# Editing a minibinder against NHP2-like protein 1

The starting design is an 89-residue helical minibinder that rests its first and fourth helices, and one loop, against NHP2-like protein 1. All structures here are computed, and every statement about binding comes from a prediction of the interface rather than a measurement.

Target sequence: MTEPEVNPKAYPLADATLTKTILDLVQQASNYKQLRKGANEATKTLNRGISEFIVMAADAEPLEIILHLPLLCEDKNVPYVFVRSKQALGRACGVSRPVIATSVTIKEGSQLKPQIQSVQMAIERLLV

Starting design: NPILRFFREILRDMYLDGFSSAPKVRRIAYRVRELRRRVRRMGNREMSELADRLVDAVERIARGERELDQDVFRTLIRLRRLIRRAAEQ

Folding the sequences together gives this model.
């Protein structure tokens, strides 16, 4: 099975195993009300300092509309990662439309904290 | 920090439009050579090696000998993080 090429600017790109882990966590974050959807909402969480990590879709068209997010994440020291499919990200968010960017947000006392930390470490390992 | 500000301008160009034409790629190549010069003065071996790899990659892309790939962005981000860490000391 040949996987489609992704834009090289969609860096770092999660592999299939990490993608499943990330999307499962995004769905849980939505259920726990720790999720903001959309490029503008993700930007707001980064500027407010309330983002745990950012997930973007590599097949956003055009990709350039979300490429300010990696720059902002680097400035704010927030982990960020691309998954291949905006359709899959939309389904993980619990909506019937594509989603090209999400932010998993900080919530004190969250039961998701160990899973969030595990994903944050996995994302950072992609940059080694 | 002047080197980080210079780096951010390069990074923005590479993400957005810096590879869309031969003149723009040549401009990127010029700027990464200047970045390498500044990085080498910092005396850090890993930073210098990453800067060398970045210059080589961009120059090969400019000559049509290499395609843009994710390794270029890995090198770029890794280098930025090392520079930032050093600057925060």
């Amino acid at each position: 099975m040949t996987e489609p090429e992704v834009n090289p600017k969609a860096y770092p790109l999660a592999d299939a195993t990490l993608t499943k882990t990330i999307l499962d966590l995004v769905q849980q974050a939505s259920n726990y009300k720790q999720l903001r959807k959309g490029a503008n909402e993700a930007t707001k969480t980064l500027n407010r300092g309330i983002s745990e990590f950012i997930v973007m879709a590599a097949d956003a068209e055009p990709l350039e509309i979300i490429l300010h997010l990696p720059l902002l994440c680097e400035d704010k020291n927030v982990p960020y990662v691309f998954v291949r499919s905006k359709q899959a990200l939309g389904r993980a968010c619990g909506v019937s439309r594509p989603v090209i960017a999400t932010s998993v947000t900080i919530k004190e006392g969250s039961q998701l904290k160990p899973q969030i930390q595990s994903v944050q470490m996995a994302i950072e390992r992609l940059l080694v | 920090n002047p080197i980080l500000r210079f780096f951010r301008e390069i990074l923005r160009d590479m993400y957005l439009d810096g590879f869309s034409s031969a003149p723009k790629v040549r401009r990127i190549a010029y700027r990464v050579r200047e970045l390498r010069r500044r990085v080498r003065r910092m005396g850090n071996r890993e930073m210098s090696e990453l800067a060398d790899r970045l210059v080589d990659a961009v120059e090969r892309i400019a000559r049509g000998e290499r395609e843009l790939d994710q390794d270029v962005f890995r090198t770029l981000i890794r280098l930025r993080r090392l520079i930032r860490r050093a600057a925060e000391q």

On binder helix 1, Leu11, Arg12 and Tyr15 gather around target Leu71, while Arg8 pairs with target Asp75. Binder Leu68, Gln70, Phe73 and Arg74 cover the target loop from Pro8 to Tyr11. Further along helix 4, Ile77, Arg80, Arg81 and Arg84 face an acidic patch formed by target Glu74, Asp75 and Glu124.

## Step 1: L68Q

Binder Leu68, a loop residue lying against target Pro8, becomes glutamine. The edit is predicted to diminish binding greatly and is dropped. The variant cannot be placed reliably, so its contacts are unknown, but a polar amide is plausibly a poor partner for the proline ring.

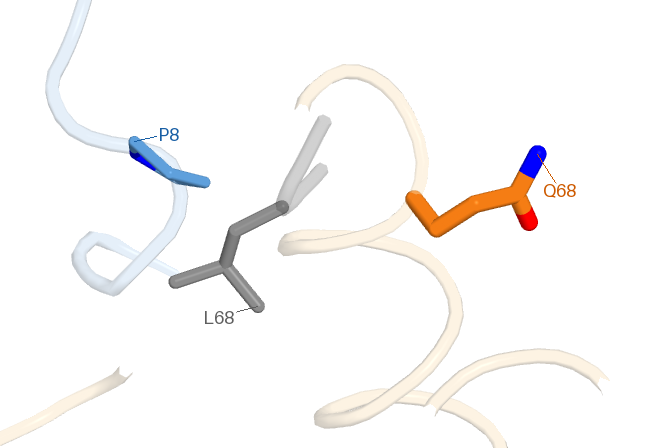
L68Q near target Pro8, with the variant laid onto the earlier pose, the old side chain gray, the new one orange and the target blue. Here and below, any dashes link polar atoms that lie close in one sampled model; the text follows the consensus of the predictions, so the two can differ.

## Step 2: R74K

On binder helix 4, lysine replaces Arg74, which leans on target Tyr11. Predicted binding is essentially unchanged, and arginine stays. Lysine keeps the tyrosine contact and adds a hydrogen bond to the backbone of target Val128, suggesting that either long, basic side chain serves.

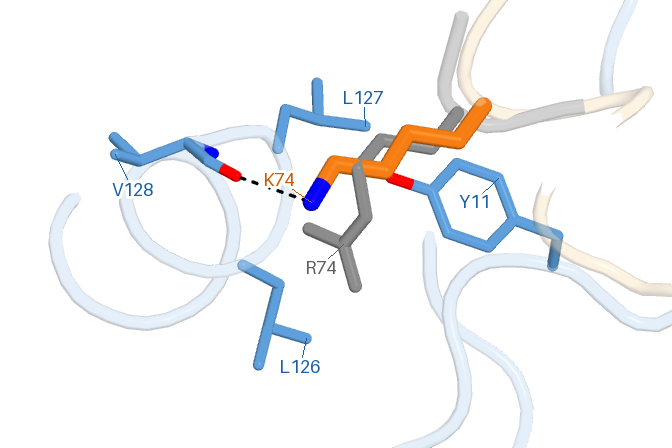
R74K beside target Tyr11, Leu127 and Val128.

## Step 3: M14W

Met14 on binder helix 1 only grazes target Lys9. Changing it to tryptophan is predicted to diminish binding, so methionine remains. The larger ring makes no more contact, and binder Leu16 loses its backbone hydrogen bond to Lys9, perhaps because the added bulk shifts the helix.

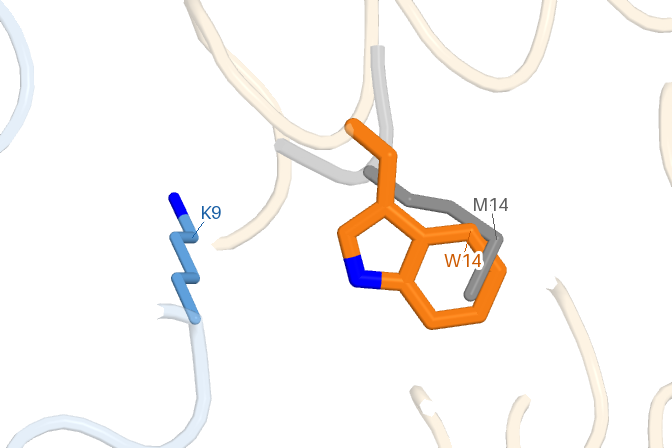
M14W beside target Lys9.

## Step 4: Q70H

Histidine replaces binder Gln70, which touches target Pro8 and Tyr11 from helix 4 and hydrogen bonds to the Ala10 backbone. The prediction hardly moves, and the edit is not kept. Histidine retains these contacts, reaches target Leu13 and bonds to the backbones of Asn7 and Pro8. The additions may merely repay the cost of burying polar groups.

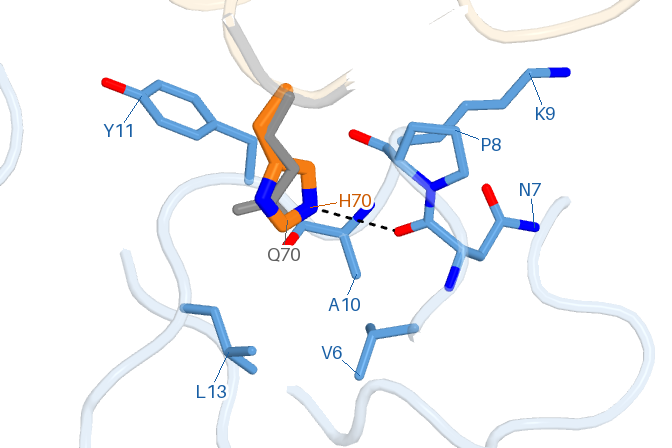
Q70H along target Val6 to Tyr11, with Leu13.

## Step 5: R74D

Binder Arg74, against target Tyr11, now becomes aspartate. This is predicted to diminish binding, leaving the starting design as the running best. Aspartate still touches Tyr11 and even hydrogen bonds to it, but a short acid probably covers the ring less well and may be disfavored near the target's terminal carboxylate.

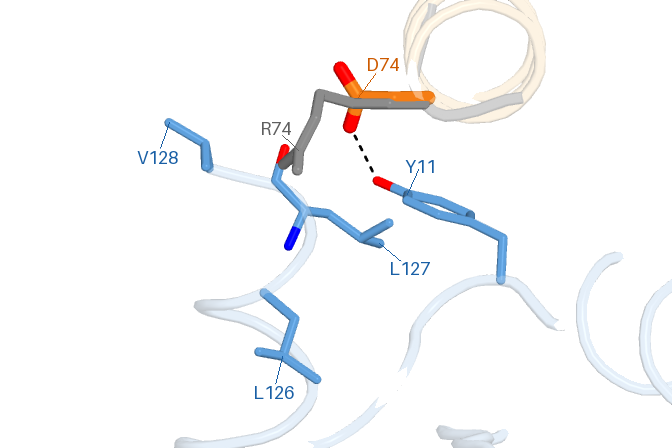
R74D with target Tyr11 and Leu126 to Val128.

## Step 6: Y15F

Binder Tyr15 contacts target Leu67, Pro70 and Leu71 and makes a backbone hydrogen bond to Lys9. Changing it to phenylalanine leaves predicted binding level, and tyrosine stays. Of those contacts only the one with Leu67 lapses, which suggests that the ring matters more than the hydroxyl.

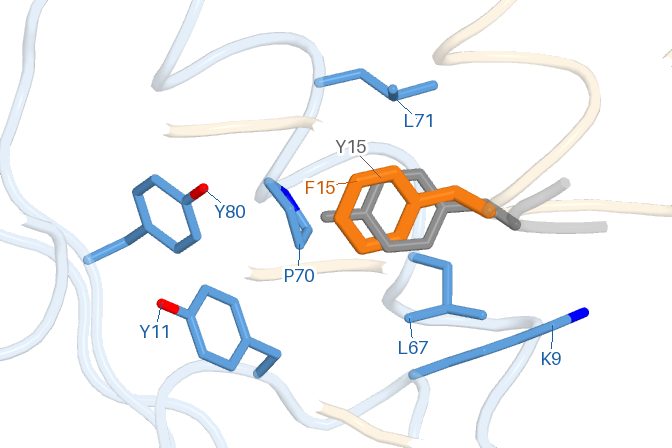
Y15F among target Lys9, Leu67, Pro70 and Leu71.

## Step 7: L68V

Valine takes the place of binder Leu68 against target Pro8. Binding is predicted to diminish, and leucine is retained. Valine still meets the proline, so nonpolar character alone seems insufficient; leucine's longer reach may give a closer fit.

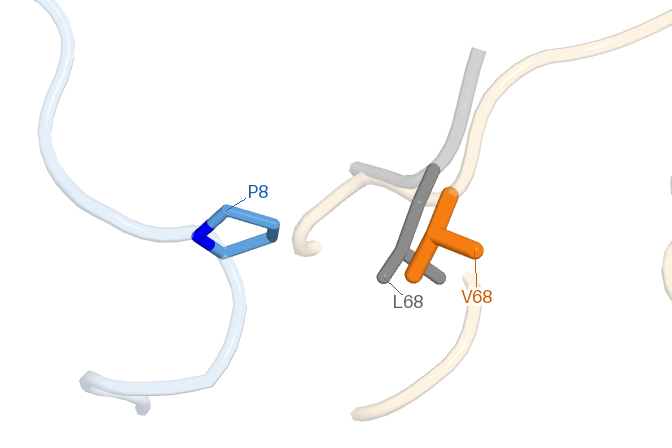
L68V next to target Pro8.

## Step 8: R12K

Arg12 on binder helix 1, which lies against target Leu71, becomes lysine. No appreciable change in binding is predicted, and the edit is set aside. Lysine makes the same contact, probably through the hydrocarbon stem that both residues offer.

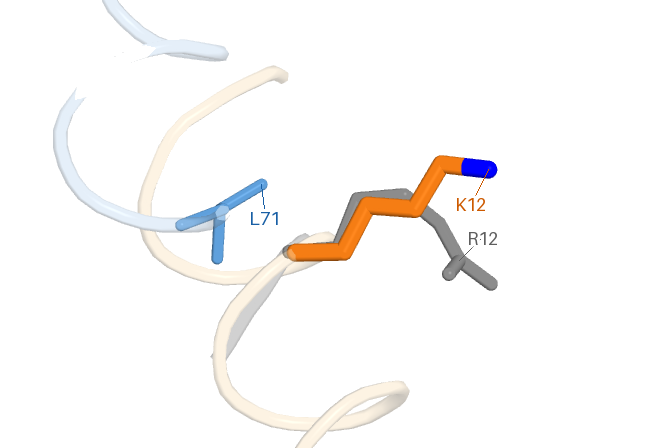
R12K next to target Leu71.

## Step 9: L11H

Binder Leu11, also in contact with target Leu71, becomes histidine. The edit is predicted to boost binding, and this variant becomes the running best.

His11 still touches Leu71, and the contact changes appear on binder helix 4. Ile77 moves from target Glu74 to Tyr11 and Leu127, binder Arg78 reaches Leu127, and binder Arg80 gives up its salt bridge with Glu74. A small resettling that gives Ile77 nonpolar partners may explain the gain, though the histidine's own contact does not.

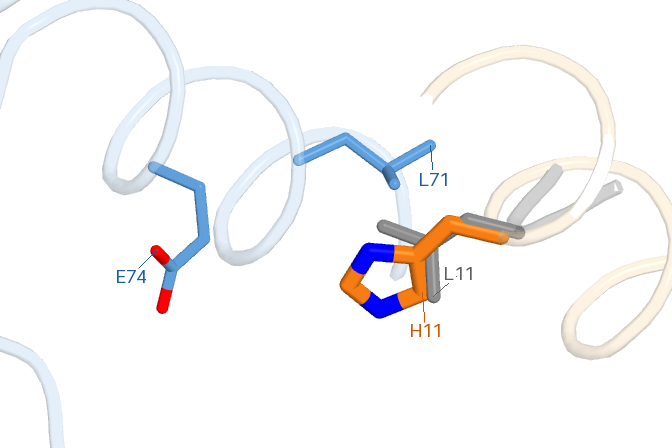
L11H with target Leu71 and Glu74.

## Step 10: Q70H

With His11 in place, histidine again replaces binder Gln70, the partner of target Pro8, Ala10 and Tyr11. Predicted binding holds steady, so glutamine stays. Histidine adds a bond to the target Asn7 backbone and a contact with Leu13, while binder Arg78 leaves target Leu127. The two residues appear interchangeable in both backgrounds.

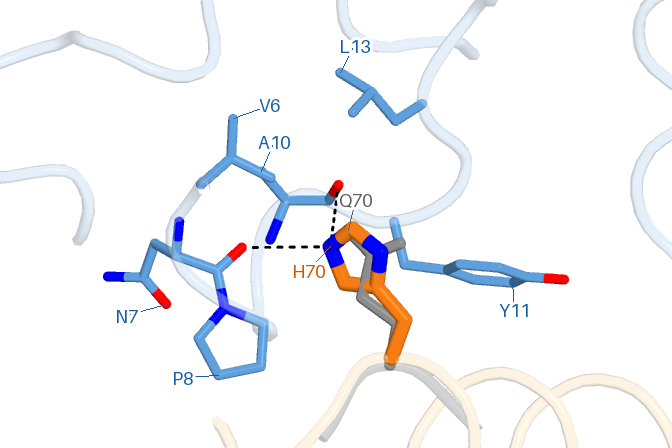
Q70H with target Asn7, Pro8, Ala10, Tyr11 and Leu13.

## Step 11: R81N

Arg81 on binder helix 4 forms salt bridges with target Glu74 and Glu124 and rests on Leu127. Asparagine here is predicted to diminish binding sharply and is discarded. It loses both bridges and scarcely reaches Leu127, while binder Arg80 switches its bridge from target Asp75 to Glu74. Arginine's length and charge likely matter together, and new contacts between binder Arg78 and target Val128 do not compensate.

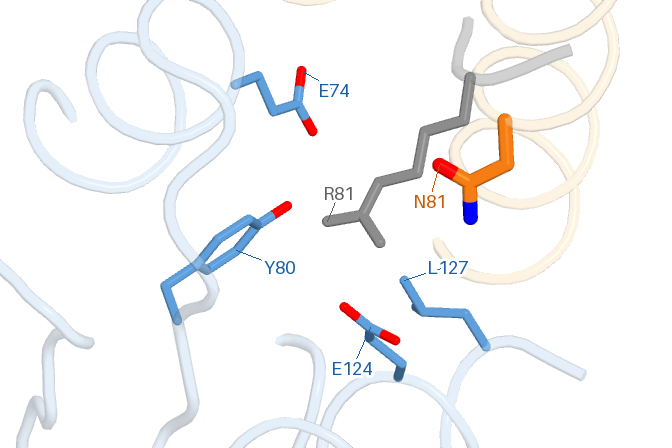
R81N among target Glu74, Tyr80, Glu124 and Leu127.

## Step 12: R78Y

Tyrosine replaces binder Arg78, which touches target Leu127 from helix 4. The result is neutral for predicted binding, and arginine remains. Tyrosine finds no consistent partner on the target, implying that this peripheral contact contributes little.

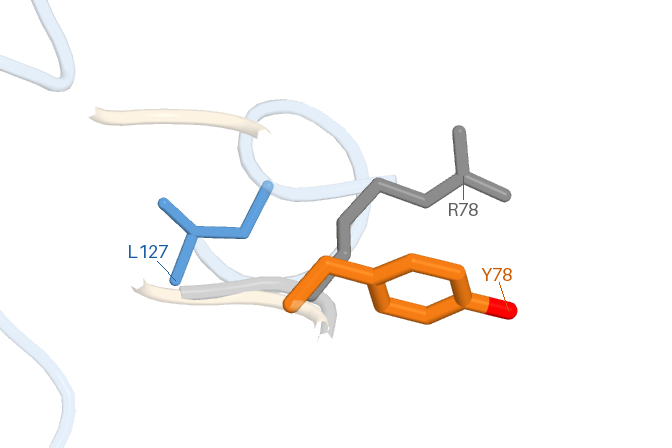
R78Y near target Leu127.

## Step 13: R74V

Binder Arg74, still lying on target Tyr11, becomes valine. The change is predicted to diminish binding and is not kept. Valine touches Tyr11, but binder Phe73 no longer does, and the hydrogen bonds from binder Leu16 to target Lys9 and from binder Gln70 to target Ala10 disappear. As with aspartate, a short side chain without positive charge seems to support this loop poorly.

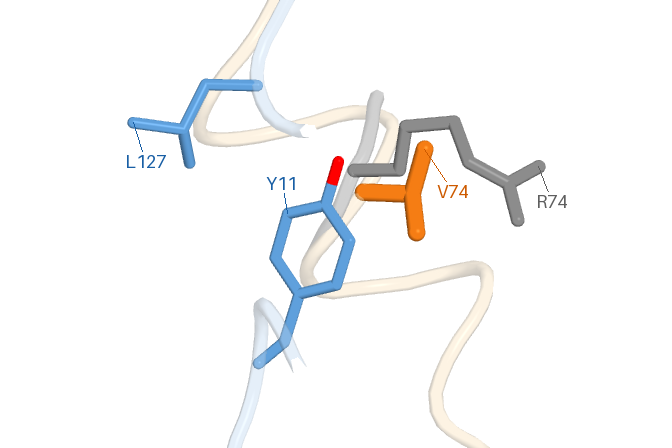
R74V with target Tyr11 and Leu127.

## Step 14: L16F

Leu16 on binder helix 1, whose only contact is a backbone hydrogen bond to target Lys9, becomes phenylalanine. This is predicted to boost binding greatly, and the edit joins L11H in the running best.

Phe16 gives up the hydrogen bond and settles against target Glu64 and Leu67. The broad ring probably covers helical surface that leucine leaves unused, extending the nonpolar patch around binder Tyr15.

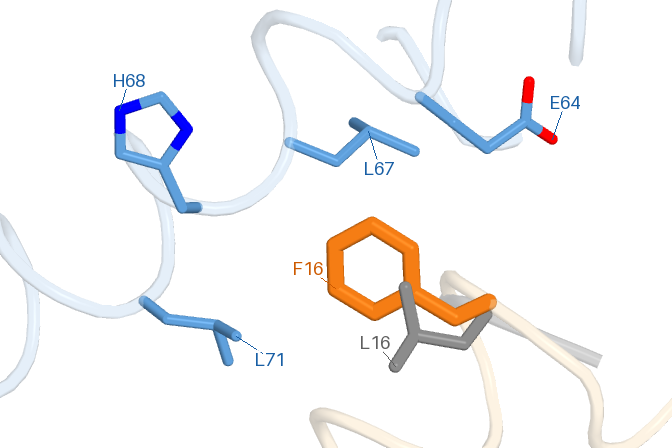
L16F with target Glu64, Leu67, His68 and Leu71.

## Step 15: R74K

Lysine again replaces binder Arg74 against target Tyr11, now in the L11H/L16F design. Binding is predicted to be about the same, and arginine stays. The Tyr11 contact persists and the bond to the target Val128 backbone reappears, once more without evident benefit.

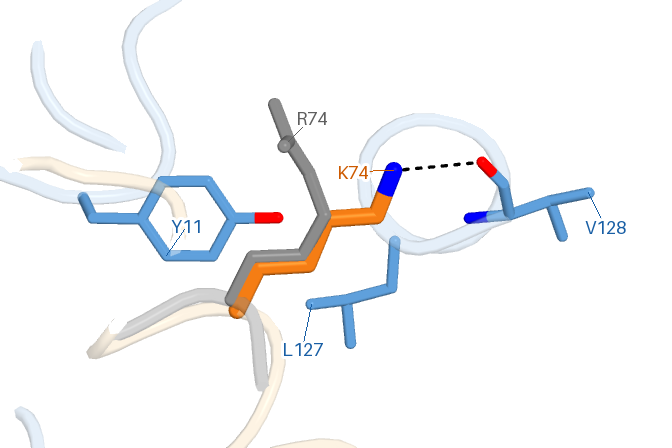
R74K with target Tyr11, Leu127 and Val128.

## Step 16: L68K

Binder Leu68, the loop's contact with target Pro8, becomes lysine. Predicted binding diminishes steeply, and the running best stands. Lysine holds no stable contact, and binder Asp69 meets Pro8 instead. Binder Gln70 and Phe73 both lose target Tyr11, and Gln70 also loses its bond to target Ala10. Together with the glutamine and valine results, this suggests that leucine anchors this end of the interface.

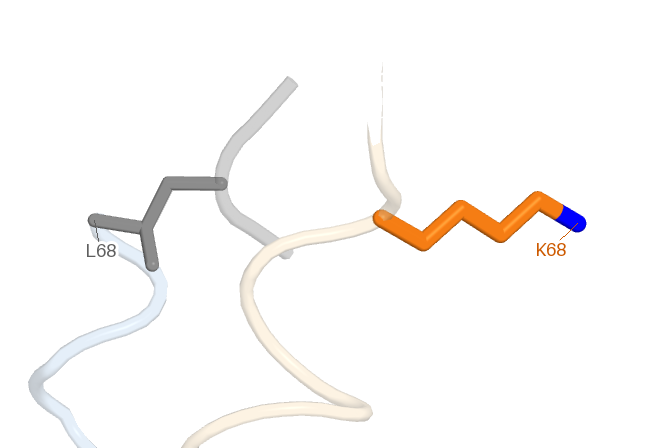
L68K, with the old binder laid onto the new pose and no target residue close enough to be drawn.

## Step 17: D69S

Serine replaces Asp69, a binder loop residue that just brushes target Pro8. The edit makes little difference to predicted binding and is not adopted. Serine's contact is equally marginal, consistent with a minor role for this position.

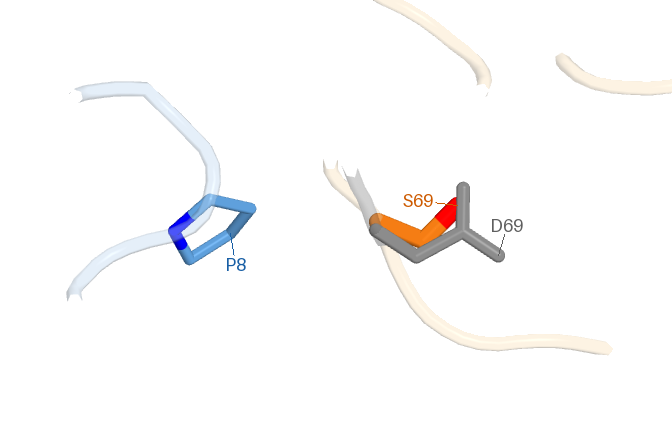
D69S near target Pro8.

## The L11H/L16F design

The overall best design carries L11H/L16F, which together are predicted to boost binding greatly over the start. Its interface is modelled with confidence.

Final design: NPILRFFREIHRDMYFDGFSSAPKVRRIAYRVRELRRRVRRMGNREMSELADRLVDAVERIARGERELDQDVFRTLIRLRRLIRRAAEQ

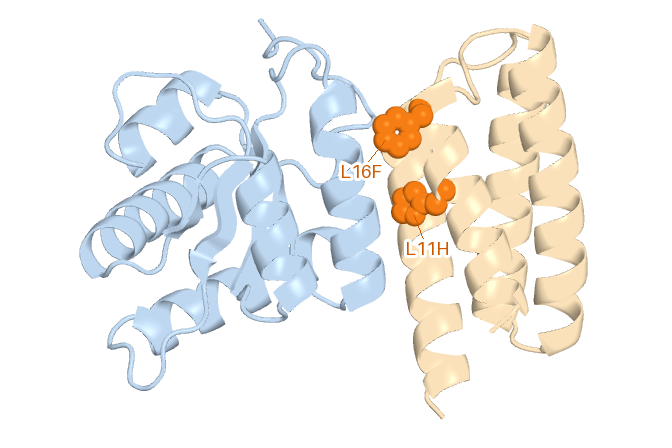
The whole final complex, with the target pale blue, the binder pale orange and the L11H/L16F side chains as orange spheres.

## What the target wants from a binder

Along the target helix bearing Glu64, Leu67 and Leu71, the predictions favor rings on binder helix 1: phenylalanine at 16, histidine at 11, and tyrosine or phenylalanine at 15. Position 12 accepts arginine or lysine.

At the target loop around Pro8 and Tyr11, they favor leucine at binder position 68, glutamine or histidine at 70, and a long, basic residue at 74. At the acidic patch, they favor binder Arg81 bridging target Glu74 and Glu124. Binder Arg8, Phe73, Ile77, Arg80 and Arg84 also line the interface, but no edit tests them.

The predictions argue against glutamine, lysine or valine at 68, short side chains at 74 or 81, and tryptophan at 14. Extra hydrogen bonds to the target backbone bring no clear predicted gain, whereas the largest comes with an aromatic ring laid against the target helix.